# Side-chain edits at the interface of an antibody Fv and a bacterial dehydratase

The target is 3-hydroxyacyl-ACP dehydratase from Vibrio taketomensis.

Target sequence: MIRQLPLVTQVTRDEQICTLSMLIQPTLKYFRGHFDEFPILPGVVQLDWALHYAQDVFEQSFELCGMEVVKYQCPISPNTELLLELVWYRELNKLSFRYFDSQVSYSQGKVKLK

Starting Fv, numbered sequentially along each chain: VH: QVQLQQSRAELARPGASVKMSCKASGYSITLFNLQWVKQRPGQALEWIGYIFPARGTSKNNQKFKDKATLTADKSSSTAYMQLSSLTSDDSAVYYCARIGYNDGYWGQGTTLTVSS VL: DIVLTQSPAILSVTPGDSVSLSCRASQSVRDYLHWYQQRSHESPRLLITYASDQASGIPSRFSGNGSGTDFTLNINSVETEDFGMYFCQQISRVPLTFGGGTKLEIK

Predicted starting complex, target first:
Amino acid sequence: MIRQLPLVTQVTRDEQICTLSMLIQPTLKYFRGHFDEFPILPGVVQLDWALHYAQDVFEQSFELCGMEVVKYQCPISPNTELLLELVWYRELNKLSFRYFDSQVSYSQGKVKLK
Amino acid sequence: QVQLQQSRAELARPGASVKMSCKASGYSITLFNLQWVKQRPGQALEWIGYIFPARGTSKNNQKFKDKATLTADKSSSTAYMQLSSLTSDDSAVYYCARIGYNDGYWGQGTTLTVSS
Amino acid sequence: DIVLTQSPAILSVTPGDSVSLSCRASQSVRDYLHWYQQRSHESPRLLITYASDQASGIPSRFSGNGSGTDFTLNINSVETEDFGMYFCQQISRVPLTFGGGTKLEIK
């Protein structure tokens, strides 16, 4: 399956936390076939991107074995500029992710890794 | 288009403080870290730190921990650096920069002269 | 702190020459290294990100390679506007240190 990705514009690394600045471009295939007036980035894509970038920035192959808490509080629309925050809790085999900007928390979750 | 406009040159006496600004346009400063860099005449670039407004955090080079304080005002889209307890060693050009994955944007620099 | 040692300190060339500038890190920075150009009386200009990725708007004669501790900036067929200072910066660990620079000057 061919993954399409957002436009990453900056990566900020702070030891345990990696934050990616992104533009969610309207040309992504995930916006096709939705309601024409309200295209929304699917939650499964948000999770897929979080795992993809975590493997990239932490240089580690991750296998998801469970979800503890996943919340989708606000929809992510085309042309949204936002941050993806990733925290890898090595000792607990968990990954935390959060999509947000200065005013909105879009989604967040914590997943269990093998 | 992204632009970083820095405040005017400063002249200060030893022991004083100055606060210089870096106004961002063409993007939201809340979504990016912004680095501050020092350059004495004819010398290399020296990293001071960055401000990351989205997280409300800054990271300073330990060398500048008691010298430089980095802040940002989201409503005016402006980052600030305050230099305290000035000495002649602080005389330099100071740059702000947004350095990303494919793009780098630098301010024009603010010259600080500290003279007794 | 990670120390970046650039060599040579000064490189004198004739326009049309091809050159390589070195940046060596005191410990591995993987590919987390940027290159900058600074002409006299100008702000720095981003050339290369992540050791080898050409920044937007940069001429193709500039290329970078390396990983770990040894990095190279290549300038193929130097043009007159290329004379000035070149700096590397590591972005692996705070403080995000710069090298001491290489001055590219006309022979």

All structures and outcomes described here are computational predictions rather than measurements, and real binding may differ.

(1) After heavy-chain Phe52→Tyr in CDR-H2 and light-chain Arg30→Leu in CDR-L1, the binder is predicted to show a large loss in affinity relative to the starting design, which remains the incumbent. Phe52 lies against target Thr12, Thr19 and Leu83, while Arg30 forms a salt bridge with target Glu59, though close to the like charge of target Arg13. The variant cannot be placed reliably on the target. A crowded hydroxyl or the missing salt bridge could be responsible, but the pair does not separate them.

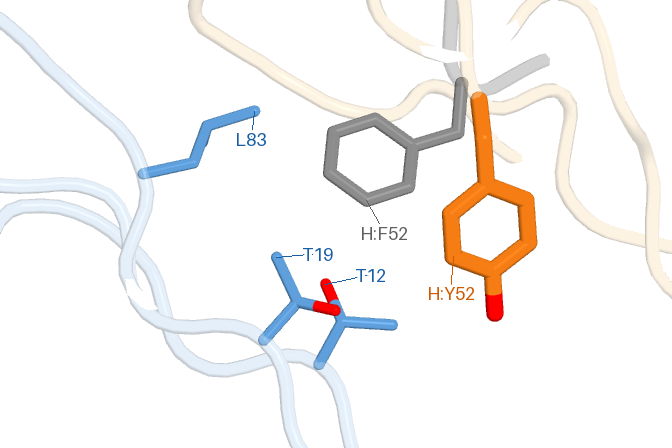
Heavy-chain Phe52→Tyr, with the old side chain in gray, the new one in orange, and target Thr12, Thr19 and Leu83 in blue. The close-ups each come from a single predicted structure, whose polar contacts are dashed; the text counts only contacts that most of the models share.

(2) The light-chain Leu96→Trp edit in CDR-L3 boosts predicted affinity, and the variant becomes the incumbent. Leucine makes no consistent contact, whereas tryptophan reaches Thr12 on a target strand, suggesting that the larger ring fills unused space. Elsewhere, heavy-chain Ala54 meets target Ser102, and heavy-chain Arg55 gains packing and a hydrogen bond with target Thr19. These gains appear to outweigh the loss of heavy-chain Leu31's contact with target Leu82 and of light-chain Tyr32's hydrogen bond to target Arg13.

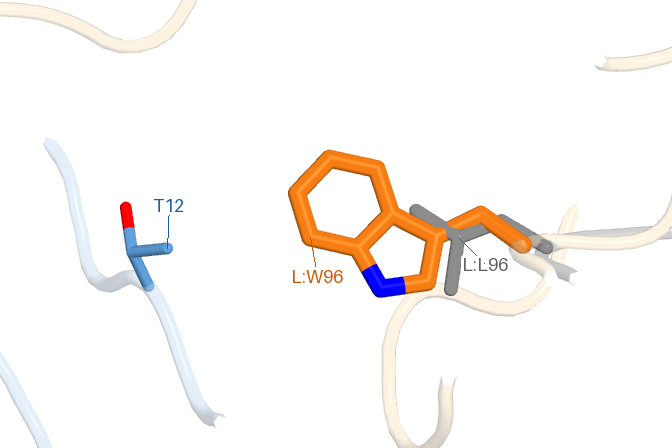
Light-chain Leu96→Trp, shown with target Thr12.

(3) Introduced into this binder, light-chain Ser92→Asn in CDR-L3 is roughly neutral for predicted binding and is not retained. Serine only grazes target Arg13, while the longer asparagine forms a hydrogen bond with it. Such a bond may do little more than replace those both partners would otherwise make with water.

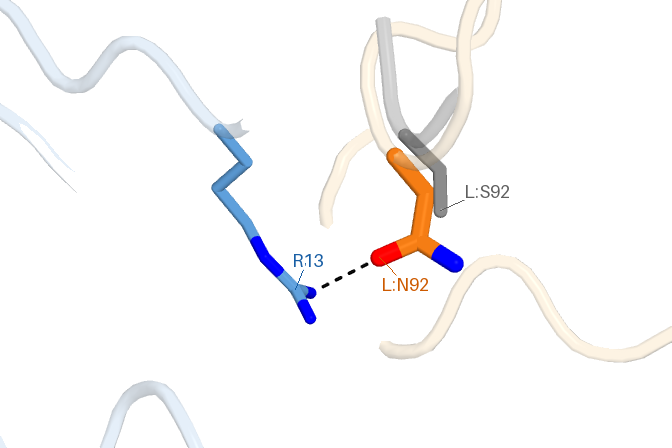
Light-chain Ser92→Asn, shown with target Arg13.

(4) Heavy-chain Leu31→Val in CDR-H1 is informative in that it impairs modelled binding, so leucine stays. Both residues make a backbone hydrogen bond to target Ser21, but only leucine rests against target Glu81, Leu83 and Asp101. The shorter, β-branched valine probably cannot reach this patch. Light-chain Trp96 also loses target Thr12, and a new contact between heavy-chain Arg55 and target Phe100 does not compensate.

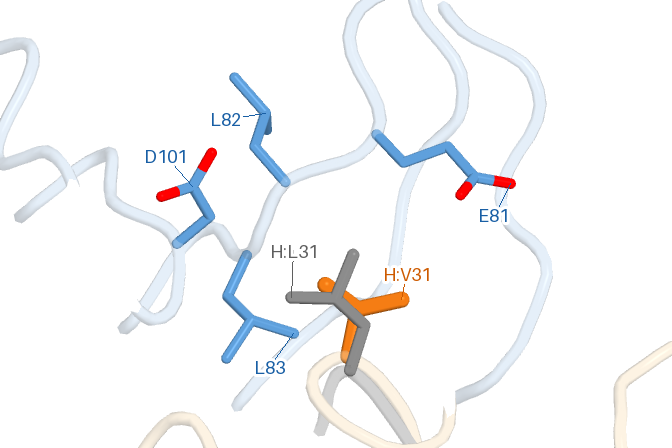
Heavy-chain Leu31→Val, shown with target Glu81, Leu82, Leu83 and Asp101.

(5) Computed affinity after heavy-chain Thr30→Ala in CDR-H1 and heavy-chain Tyr50→His in CDR-H2 is greatly reduced, and neither edit is kept. Threonine sits against Ser102 in a target loop, which alanine scarcely reaches. Histidine exchanges the tyrosine's packing against target Thr12 for a hydrogen bond to target Asp14. The polar contact seems a poor substitute for the lost packing, although the share of each edit is unknown.

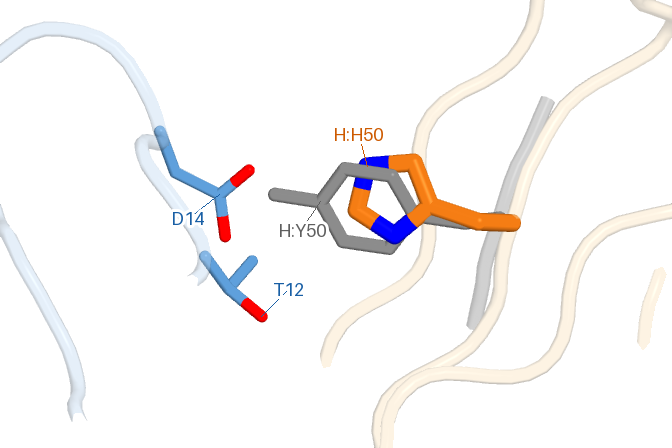
Heavy-chain Tyr50→His, shown with target Thr12 and Asp14.

(6) When heavy-chain Arg55→Thr in CDR-H2 and heavy-chain Gly100→Leu in CDR-H3 are applied, binding is expected to weaken sharply, and the incumbent stands. Arg55 hydrogen-bonds to target Thr19 and forms a salt bridge with target Glu85, while Gly100 just brushes target Thr9. No dependable complex emerges for the variant. Threonine cannot supply the salt bridge, and leucine may crowd the interface or distort its loop, so either edit could contribute.

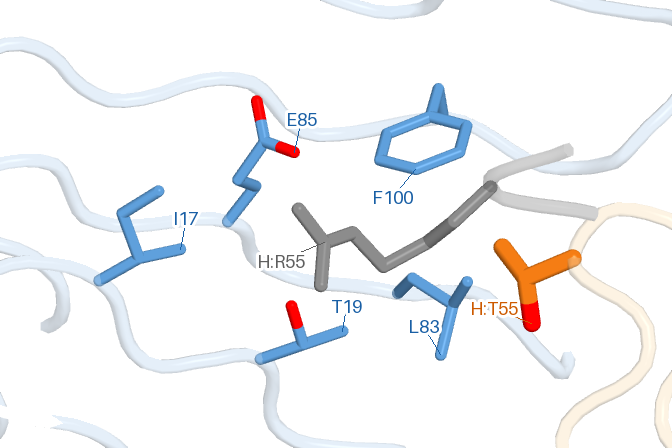
Heavy-chain Arg55→Thr, shown with target Ile17, Thr19, Leu83, Glu85 and Phe100.

(7) After heavy-chain Asn33→Tyr in CDR-H1, the binder is predicted to have far lower affinity than the incumbent, and the edit is discarded. Asn33 hydrogen-bonds to target Gln10 and Thr12, with a further backbone hydrogen bond to Gln10. The variant's binding mode is uncertain, but a bulky aromatic ring is unlikely to fit where a compact amide bonds so closely to the target strand.

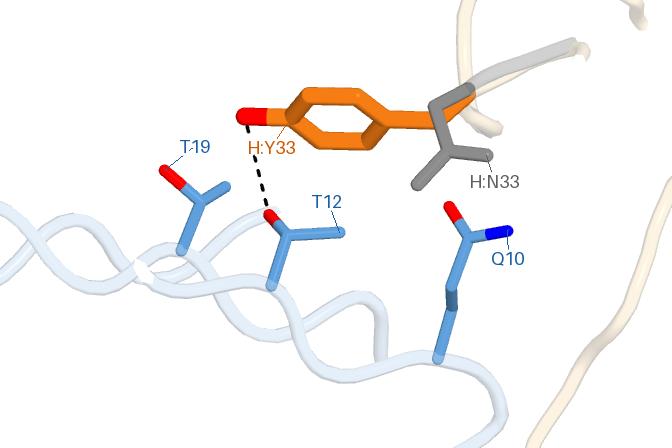
Heavy-chain Asn33→Tyr, shown with target Gln10, Thr12 and Thr19.

(8) The pairing of heavy-chain Lys59→Gly in CDR-H2 with heavy-chain Gly100→His in CDR-H3 severely compromises predicted affinity and is not carried forward. Glycine removes the lysine's packing and salt bridge with target Asp14, and histidine adds bulk near target Thr9. The resulting contacts cannot be assigned with confidence. Both variants that replace Gly100 fare badly, which suggests a need for glycine's size or flexibility, but each carries another edit that could account for the loss.

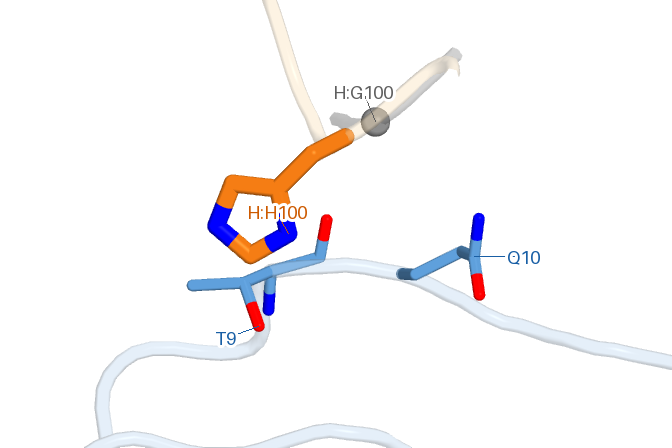
Heavy-chain Gly100→His, laid onto the earlier design's pose, with target Thr9 and Gln10.

(9) Introduced into the incumbent, heavy-chain Asn33→Glu is a major setback for modelled binding, and asparagine is retained. Again there is no trustworthy arrangement of the complex. Glutamate is longer, is charged and lacks the amide's hydrogen-bond donor. Taken with the tyrosine result, this suggests that bonding to target Gln10 and Thr12 depends on both the size and the chemistry of asparagine.

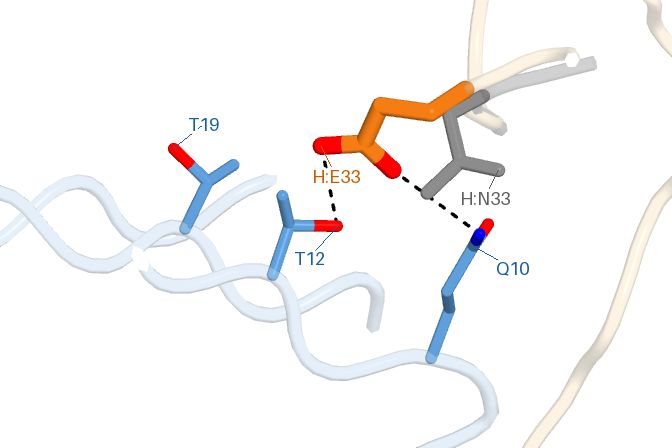
Heavy-chain Asn33→Glu, shown with target Gln10, Thr12 and Thr19.

(10) Light-chain Tyr50→Val in CDR-L2 is informative in that it greatly impairs predicted binding, so the incumbent is unchanged. The tyrosine makes only glancing contact with target Val11, and the variant has no well-defined position on the target. The contacts do not explain so large a loss, though the ring may help support neighbouring binder loops.

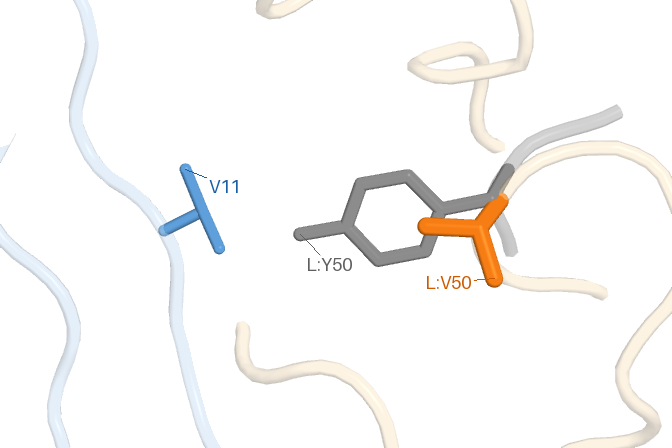
Light-chain Tyr50→Val, shown with target Val11.

(11) Expected affinity after heavy-chain Leu31→Trp and light-chain Ser92→Gly is much reduced, and both edits are dropped. Tryptophan keeps the leucine's contacts and adds target Leu82, while glycine, like serine, only skims target Arg13. However, heavy-chain Thr30 and Ala54 both lose target Ser102, with Ala54 meeting target Leu83 instead, and light-chain Trp96 loses target Thr12. The large ring at position 31 may displace the surrounding interface, although a more flexible CDR-L3 could also be at fault.

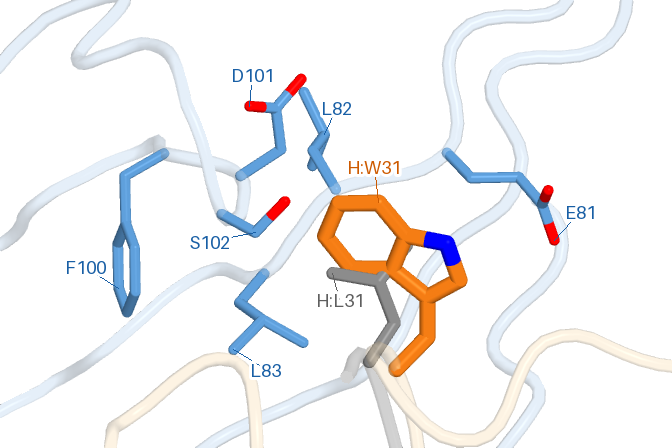
Heavy-chain Leu31→Trp, shown with target Glu81, Leu82, Leu83, Phe100, Asp101 and Ser102.

(12) When heavy-chain Leu31→Gly is applied, binding is predicted to weaken greatly, and leucine again stays. The backbone hydrogen bond to target Ser21 survives, but the packing against target Glu81, Leu83 and Asp101 disappears, as does the contact of heavy-chain Ala54 with target Ser102. Removing the side chain costs more than shortening it to valine, consistent with a need for nonpolar bulk here.

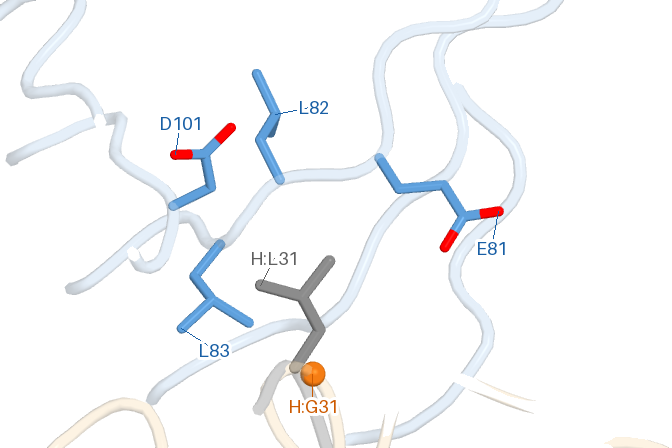
Heavy-chain Leu31→Gly, shown with target Glu81, Leu82, Leu83 and Asp101.

(13) After heavy-chain Arg55→Pro, the binder is expected to show a gain in affinity, and this variant becomes the incumbent. The arginine's contacts with target Thr19 and Glu85 give way to proline packing against target Leu83 and Phe100. Heavy-chain Leu31 also regains target Leu82, and light-chain Tyr50 settles against target Val11. Covering a hydrophobic patch, perhaps with a stiffer CDR-H2, appears to be worth more than the polar bonds surrendered. Loss of the salt bridge alone is therefore unlikely to explain variant 6.

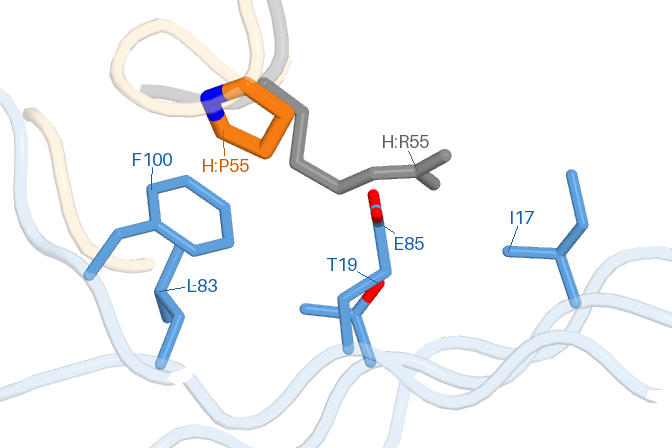
Heavy-chain Arg55→Pro, shown with target Ile17, Thr19, Leu83, Glu85 and Phe100.

(14) The light-chain Ser92→Asn edit, now made alongside heavy-chain Pro55, leaves predicted affinity about the same and is not adopted. Asparagine again turns a marginal contact with target Arg13 into a hydrogen bond, while light-chain Tyr50 loses its packing against target Val11. In neither background does the extra bond bring an evident net benefit.

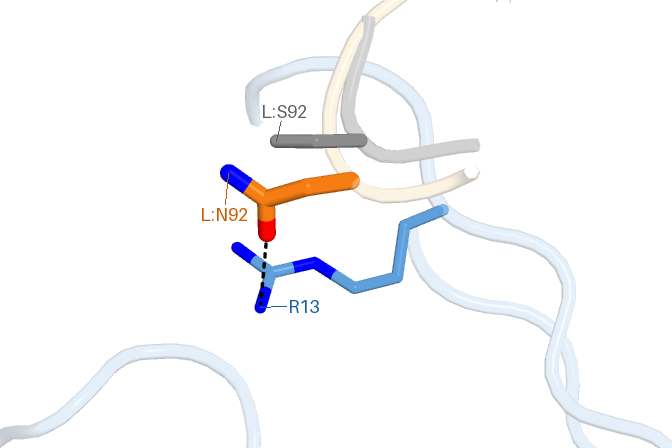
Light-chain Ser92→Asn, shown with target Arg13.

(15) Introduced into the incumbent, heavy-chain Phe52→His is a setback for computed binding, so phenylalanine is kept. Both rings lie against target Thr12, Thr19 and Leu83, although light-chain Tyr50 loses its packing with target Val11 in the variant. The local contacts alone do not explain the decline. Plausibly, the smaller and more polar imidazole is a poorer match for the methyl groups of these target residues.

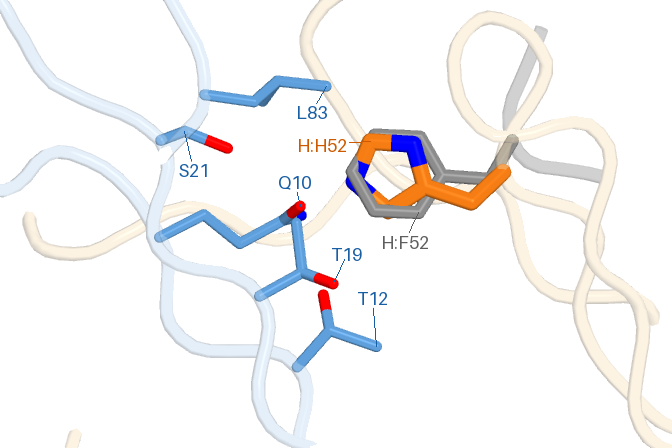
Heavy-chain Phe52→His, shown with target Gln10, Thr12, Thr19, Ser21 and Leu83.

(16) The combination of heavy-chain Thr57→Arg in CDR-H2 and light-chain Asp31→Lys in CDR-L1 is informative in that it improves predicted binding, and both edits are carried forward. Neither original residue engages the target consistently. Arg57 hydrogen-bonds to target Thr19 and forms a salt bridge with target Glu85, recovering the partners once held by heavy-chain Arg55. Lys31 reverses a charge and pairs with Asp56 on a target helix, while heavy-chain Leu31 loses target Leu82. Long, basic side chains appear to suit these acidic sites, but neither edit can be credited separately.

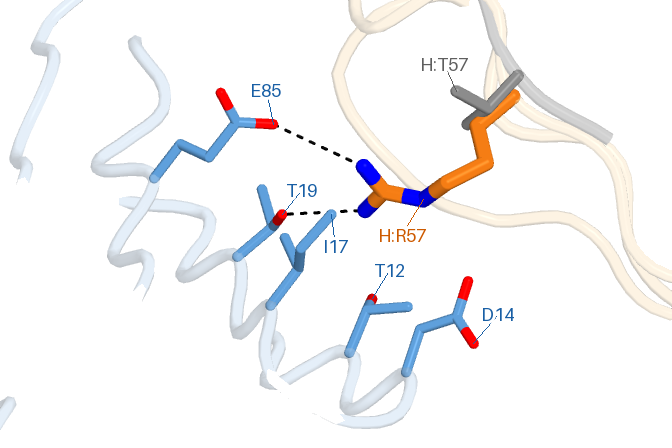
Heavy-chain Thr57→Arg, shown with target Thr12, Asp14, Ile17, Thr19 and Glu85.

The best design overall is variant 16, which combines heavy-chain Arg55→Pro and Thr57→Arg with light-chain Asp31→Lys and Leu96→Trp. It is predicted to bind far better than the starting Fv.

Final sequence: VH: QVQLQQSRAELARPGASVKMSCKASGYSITLFNLQWVKQRPGQALEWIGYIFPAPGRSKNNQKFKDKATLTADKSSSTAYMQLSSLTSDDSAVYYCARIGYNDGYWGQGTTLTVSS VL: DIVLTQSPAILSVTPGDSVSLSCRASQSVRKYLHWYQQRSHESPRLLITYASDQASGIPSRFSGNGSGTDFTLNINSVETEDFGMYFCQQISRVPWTFGGGTKLEIK

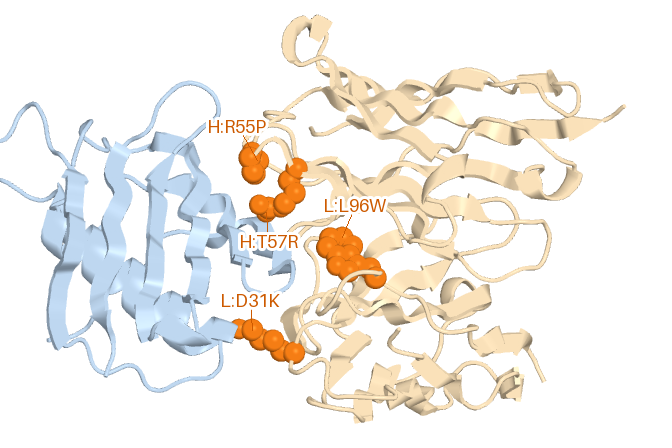
The whole final complex, with the target in pale blue, the binder in pale orange, and side chains that differ from the start as orange spheres.

The predictions favor a binder fitted closely to the target strand running from Val8 to Asp14. Heavy-chain Asn33 supplies a compact amide for target Gln10 and Thr12, and heavy-chain Ile99 and Tyr101 add backbone hydrogen bonds. Aromatic rings cover the same strand, with heavy-chain Phe32 on target Thr9 and Gln10, light-chain Tyr50 on target Val11, and heavy-chain Tyr50, heavy-chain Phe52 and light-chain Trp96 around target Thr12. The patch around target Leu83 is best served by nonpolar heavy-chain residues: a mid-sized leucine at 31, a phenyl ring at 52 and proline at 55. Basic side chains complement the acidic sites, with heavy-chain Arg57 and Lys59 meeting target Glu85 and Asp14, and light-chain Arg30 and Lys31 facing the region of target Asp56 and Glu59.

The predictions disfavor a bulky or acidic replacement for heavy-chain Asn33, a shorter side chain at heavy-chain 31, a more polar ring at heavy-chain 52, and loss of the ring at light-chain 50. On the weaker evidence of paired edits, they also argue against enlarging heavy-chain Leu31 or Gly100, or replacing heavy-chain Thr30, Tyr50 or Lys59 or light-chain Arg30. An added hydrogen bond to target Arg13 offers little, and the favored designs instead extend nonpolar packing and charge pairing while leaving the central hydrogen bonds intact.